Q: What is the starting design, and how does it sit on its target?

A: It is a nanobody against Gp14 from Klumppvirus. Its structures and all the binding effects here come from evaluating computer-built interfaces, not from measurement.

Q: The sequences, numbered sequentially along each chain, are these.

Target: MDILEAVLSDYMNNLPKRYSVSVEGDSENTNFDISVVGTSKGANCYISGGLIVADFWEWEHGEIEEIRSVEYTDIQKLKTSLARIR

Nanobody: QVQLVESGGGLVQPGGSLRLSCVDSRSISSSNIVNWYRQAPGKERELVAALLPAGNTHYADSVKGRFTISRDNAKNTVYLQMRDLKPEDTAVYYCNLIDIRNLEYSPWGQGTQVTVSS

Predicted complex (target, then binder):
Amino acid sequence: MDILEAVLSDYMNNLPKRYSVSVEGDSENTNFDISVVGTSKGANCYISGGLIVADFWEWEHGEIEEIRSVEYTDIQKLKTSLARIR
Amino acid sequence: QVQLVESGGGLVQPGGSLRLSCVDSRSISSSNIVNWYRQAPGKERELVAALLPAGNTHYADSVKGRFTISRDNAKNTVYLQMRDLKPEDTAVYYCNLIDIRNLEYSPWGQGTQVTVSS
């Protein structure tokens, strides 16, 4: 198991209460669907190309939009990004 | 492919109540957003309420305080509880679902008619 995959999985299994997570996929291709409690925002997180990828989305007035897709080598930067969602 | 079926509409007097149901023939995941829309004759379809993941809810100003959206996980069903109904609530009500993993929308169903008149 890649170190980055293990770090992501550990974070997702220990998320703070302000997040809700749903896990999709199989042992080789896992996606983490994150929603931020009290908001209309979240992210789909997974490993691709040896990086953590987060596809951030926002819902507004019945429509959903991908705001940005960000690649990370460092879980702390993902945590910071998620913490900024209000 | 996801298909949603709306039900629970009918004829009701002003001040009455109805509970609409939105059910998926396969299932509604907690990772999905469920929107309720309505369309009155001669008007554009408008968002009425939404249930987001993590239990977040949204309501149009015109229904806030009168309508409540909820989920029954055991029945895989989303409800729109409508109270204190008014003639201006008369419309066909539709639900649709957004899959947040791929940002895709469900097709529109046939809807369910709500008629508020004396």

Which residues meet?

A: The nanobody's Ile33, Leu47, Ala50, Leu52 and His58 gather around target Trp59, while its Asn35 and Tyr37 hydrogen-bond to the backbone of target Gly62. Its CDR3 covers target Ile64.

Q: With that as the template, what about Ile98 to Ala and Ile100 to Arg? Both CDR3 residues touch target Ile64, and Ile100 also meets Trp57.

A: Predicted affinity is much lower, and no reliable pose emerges. A cavity or a charge in this nonpolar patch could be responsible.

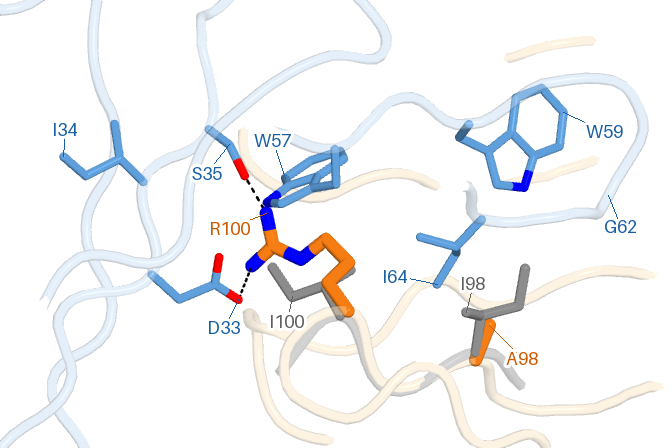
Ile98 to Ala and Ile100 to Arg near target Trp57 and Ile64, with old side chains gray, new ones orange and target residues blue. In every panel, a dashed line is a polar contact in that particular model; the discussion ignores those that don't recur across predictions.

Q: Take Ile33 to Leu, Ile98 to Phe, Arg101 to Asn and Tyr105 to Arg. The originals contact target Trp59, Ile64, Glu24 (a salt bridge) and Glu63/Ile64, respectively.

A: The set is computed to be strongly unfavorable. The mutant cannot be placed dependably, and no single substitution can be blamed.

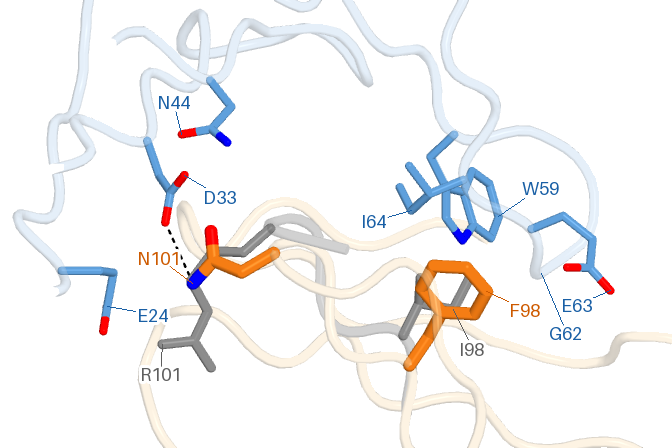
Arg101 to Asn and Ile98 to Phe, with target Glu24 and Ile64.

Q: And Asn56 to Asp with Ile98 to Phe? Asn56, in CDR2, hydrogen-bonds to the target backbone at Val36, Gly38 and Thr39; Ile98 touches Ile64.

A: Predicted affinity is far lower, with the pose uncertain. Asp cannot donate hydrogen bonds as Asn does, and Phe may crowd Ile64.

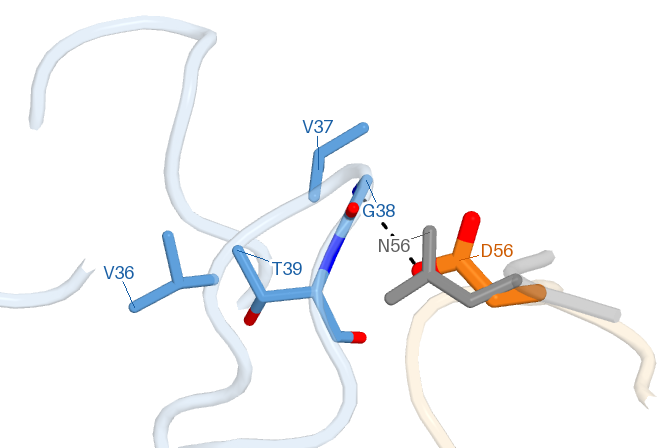
Asn56 to Asp beside target Val36, Gly38 and Thr39.

Q: Leu52, in CDR2, rests against target Ser40 and Trp59. What does Leu52 to Tyr do?

A: It is computed to be very unfavorable and yields no convincing complex. The space probably cannot take an aromatic ring.

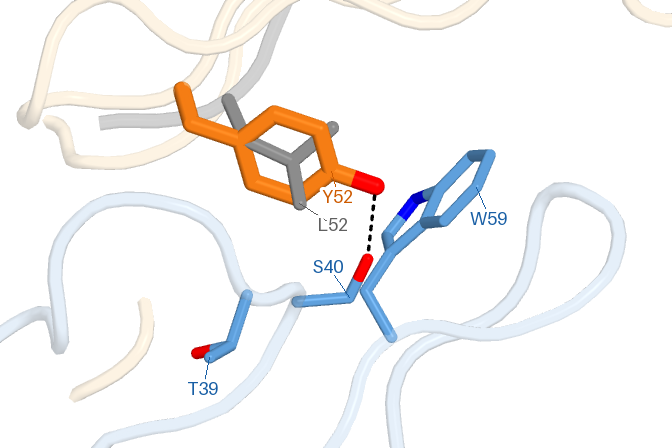
Leu52 to Tyr beside target Ser40 and Trp59.

Q: Consider Ser29 to Tyr, Ile33 to Arg, Leu52 to Phe and Ile98 to Asn. Ser29 grazes target Glu24, Ile33 and Leu52 flank Trp59, and Ile98 meets Ile64.

A: Predicted affinity is much lower, with no settled pose. Another ring at 52 may contribute, as may polar groups replacing nonpolar ones.

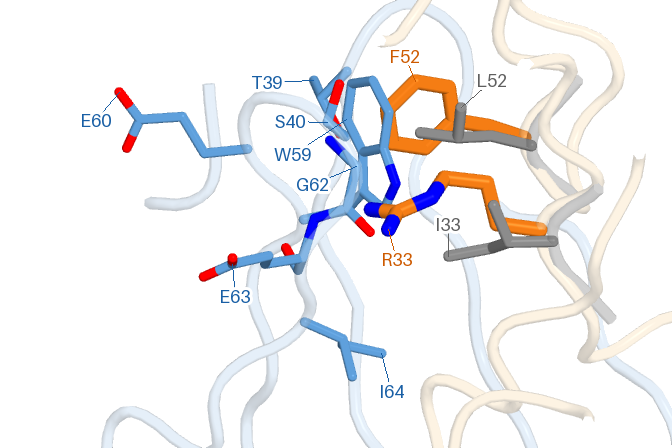
Leu52 to Phe and Ile33 to Arg near target Ser40 and Trp59, overlaid on the template's pose.

Q: What of Ile33 to Pro with Pro53 to Ala? Ile33, in CDR1, leans on target Trp59; Pro53, in CDR2, brushes Ser35.

A: The pair is computed to be highly unfavorable, leaving the pose unresolved. Moving prolines may reshape both loops.

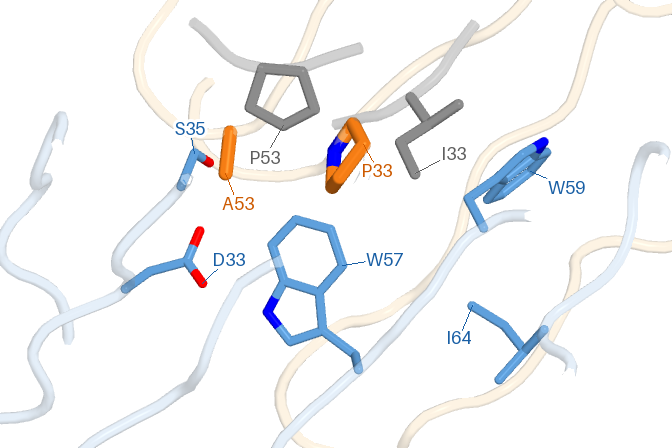
Ile33 to Pro and Pro53 to Ala, with target Ser35 and Trp59.

Q: And Pro53 to His alone, replacing that light touch on target Ser35?

A: Predicted affinity is lower. His53 reaches target Asp33, Ile34 and Ser35, and CDR1 gains contacts, but the binder's Ala54 and Asn56 stop packing against Val37 and Gly38. The larger residue may displace CDR2.

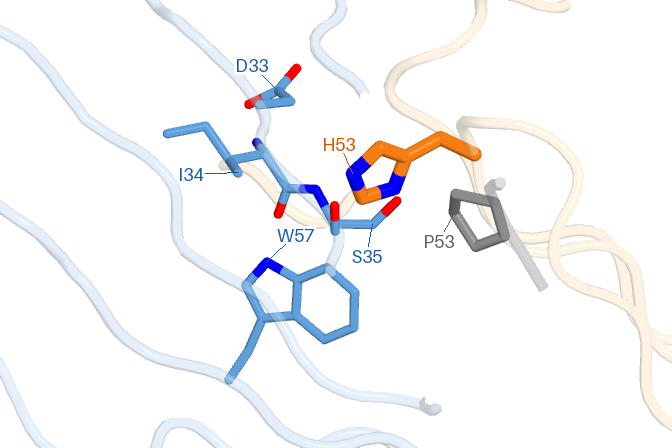
Pro53 to His beside target Asp33, Ile34 and Ser35.

Q: How does Ile33 to Tyr fare, where Ile lies against target Trp59?

A: Predicted affinity is far lower, without a trustworthy pose. This position seems to need a close fit, which a ring would spoil.

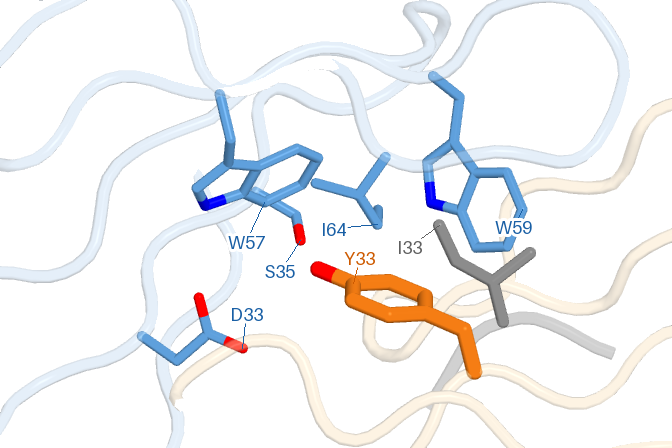
Ile33 to Tyr near target Trp57 and Trp59.

Q: Suppose Ser29 to Leu, Asn56 to Asp, Ile98 to Phe and Ile100 to Pro. Ser29 skims target Glu24, Asn56 bonds to the backbone around Gly38, and both isoleucines touch Ile64.

A: Together they are computed to be strongly unfavorable, and the pose is doubtful. The mutant repeats the Asp56/Phe98 pair, which may be explanation enough.

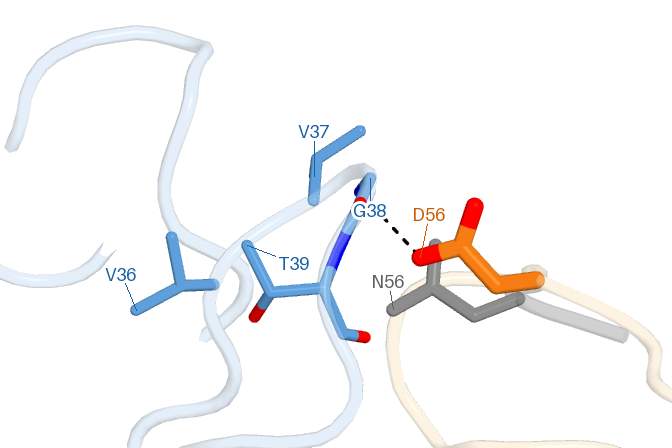
Asn56 to Asp near target Val36, Gly38 and Thr39.

Q: Tyr105, in CDR3, lies on target Glu63 and Ile64 and hydrogen-bonds to the latter's backbone. What about Tyr105 to Glu?

A: Predicted affinity is lower. Glu105 gives up those contacts and only grazes target Gly62, though binder Ile100 gains contact with Asp33. Losing the ring and bringing an acid near Glu63 probably both cost something.

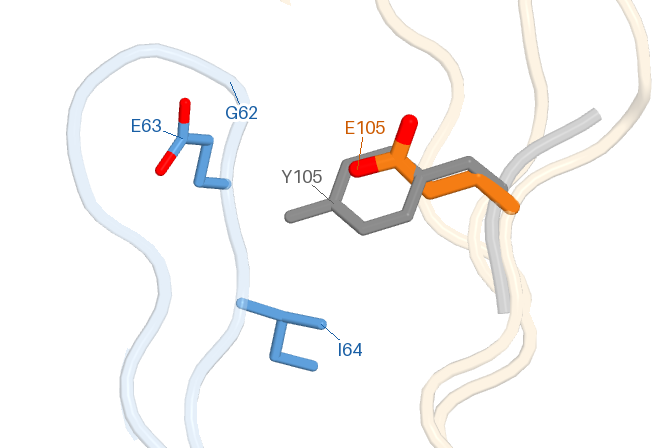
Tyr105 to Glu beside target Gly62, Glu63 and Ile64.

Q: And His58 to Gly, where the CDR2 histidine touches target Trp59?

A: That is computed to be very unfavorable, with no credible pose. Gly likely uncovers part of Trp59 and loosens the binder's strand.

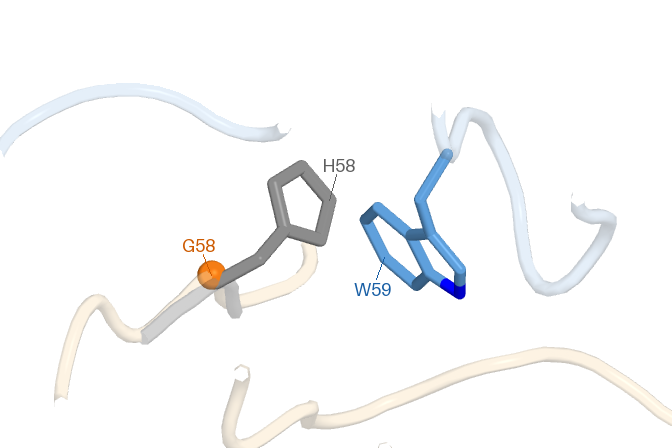
His58 to Gly beside target Trp59.

Q: Take Ser31 to Phe, Ile33 to Arg, Ile100 to Val and Arg101 to Glu. The originals meet target Ser22, Trp59, Trp57/Ile64 and Glu24, respectively.

A: Predicted affinity is much lower, and placement is unreliable. Glu101 would face acidic neighbors and Arg33 would disturb nonpolar packing, but neither is isolated.

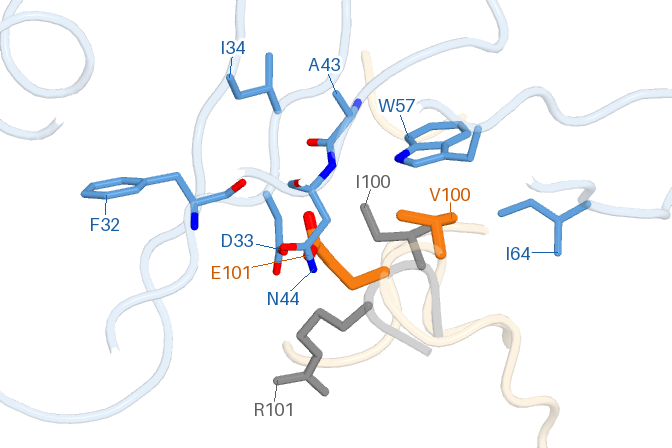
Ile100 to Val and Arg101 to Glu near target Asp33, Asn44 and Trp57, overlaid on the template's pose.

Q: What does Arg101 to Thr do, given Arg's salt bridge with target Glu24?

A: Predicted affinity is higher, and this mutant becomes the template. Thr101 touches target Glu24 and Asn31, hydrogen-bonds to Asp33, and bonds through its backbone to Asn44. Short, well-placed polar contacts apparently outweigh a flexible salt bridge, even though binder Asn56 loses its hold on Val36 and Gly38.

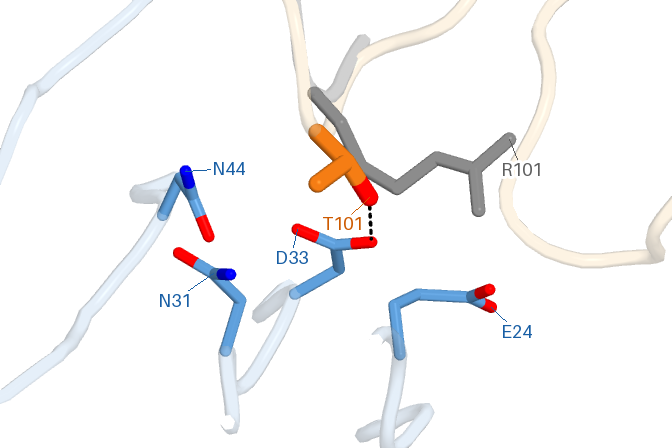
Arg101 to Thr among target Glu24, Asn31, Asp33 and Asn44.

Q: In this template, Ser31 hydrogen-bonds to target Glu24, and Ile100 touches Asp33 and Trp57. What about Ser31 to Gly with Ile100 to Leu?

A: The pair is computed to be favorable and is carried forward. Gly31 just brushes target Ser22, while Leu100 spans Trp57 and Ile64. Binder Pro53 and Tyr105 gain packing against Ser35 and Ile64. Leu may fit better, or Gly may let CDR1 relax.

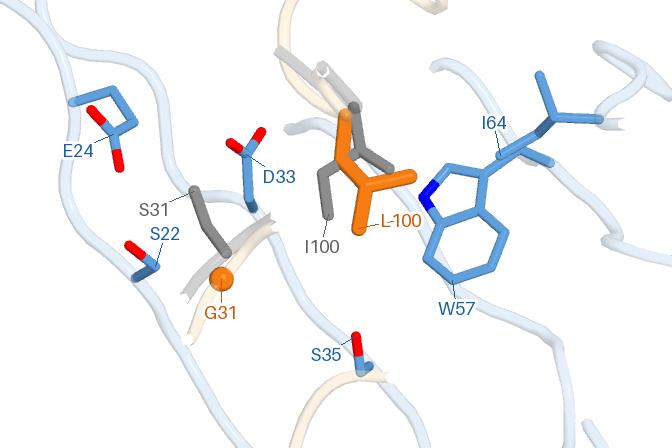
Ile100 to Leu and Ser31 to Gly, with target Ser22, Glu24, Trp57 and Ile64.

Q: And Ile98 to Thr with Leu103 to His? Both originals touch target Ile64, and Leu103 also meets Trp57 and Glu66.

A: Predicted affinity is far lower. His103 gains a hydrogen bond to Glu66 but leaves Trp57, and Thr98 scarcely reaches Ile64. Binder Asn35 and Tyr37 lose their hydrogen bonds to target Trp59 and Gly62, and binder Asp99 nears target Asp33, a like charge. Weaker nonpolar packing may unseat the interface.

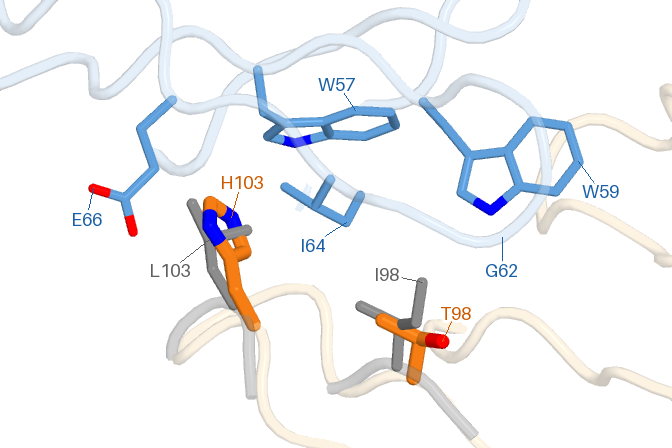
Leu103 to His and Ile98 to Thr near target Trp57, Ile64 and Glu66.

Q: Consider Ile33 to Leu, Pro53 to Leu, Thr101 to Gln and Tyr105 to Phe. Ile33 touches target Trp59, Pro53 touches Ser35, Thr101 bonds to Asp33 and Asn44, and Tyr105 bonds to Glu63 and Ile64.

A: This is computed to be strongly unfavorable, with no dependable pose. Altered packing or lost hydroxyl groups could each matter.

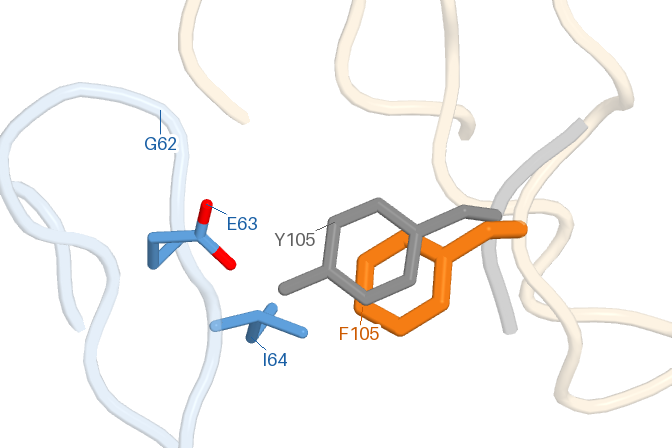
Tyr105 to Phe near target Glu63 and Ile64, overlaid on the template's pose.

Q: What about Ser30 to Gly, Thr57 to Pro, His58 to Phe and Leu103 to Phe? The first two have no persistent target contact. His58 bonds to target Ser40 and touches Trp59; Leu103 meets Trp57, Ile64 and Glu66.

A: Predicted affinity is higher, so all four are kept. Phe58 covers target Trp59 and His61, and Phe103 adds Asp55 to the earlier contacts. Binder Ile33 and Leu100 also reach Trp57 and Asp33, respectively. Broader aromatic packing is a plausible reason, though Gly30 and Pro57, still without lasting contacts, may help shape the binder.

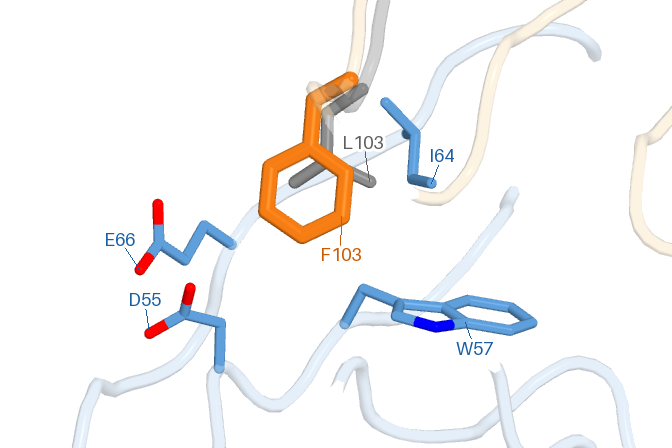
Leu103 to Phe among target Asp55, Trp57, Ile64 and Glu66.

Q: Which design comes out best?

A: That mutant, carrying Gly30, Gly31, Pro57, Phe58, Leu100, Thr101 and Phe103. Its predicted affinity is much higher than the starting design's, and its interface is modelled with confidence.

Its sequence: QVQLVESGGGLVQPGGSLRLSCVDSRSISGGNIVNWYRQAPGKERELVAALLPAGNPFYADSVKGRFTISRDNAKNTVYLQMRDLKPEDTAVYYCNLIDLTNFEYSPWGQGTQVTVSS

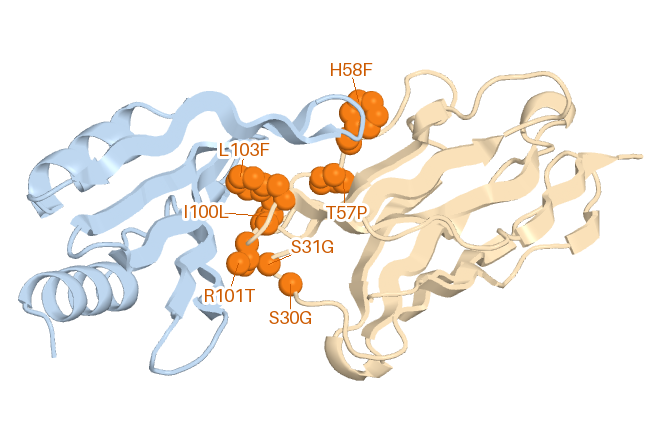
The final complex, target pale blue and binder pale orange, with side chains that differ from the start as orange spheres.

Q: What does this target want from a binder?

A: The predictions favor close nonpolar cover for target Trp57, Trp59 and Ile64. On the binder, that means aliphatic Ile33, Leu47, Leu52, Ile98 and Leu100, with rings at 58, 103 and 105, although Ile98, Phe58, Leu100 and Phe103 are never judged by a lone substitution. Around that core they favor Asn35 and Tyr37 bonding to the target's Gly62 backbone, Asn56 to its Gly38 backbone, and a small polar Thr101 to its Asp33.

They disfavor Tyr at binder positions 33 or 52, His at 53, Gly at 58 and Glu at 105. Combined mutants also caution against polar or charged residues in the nonpolar core.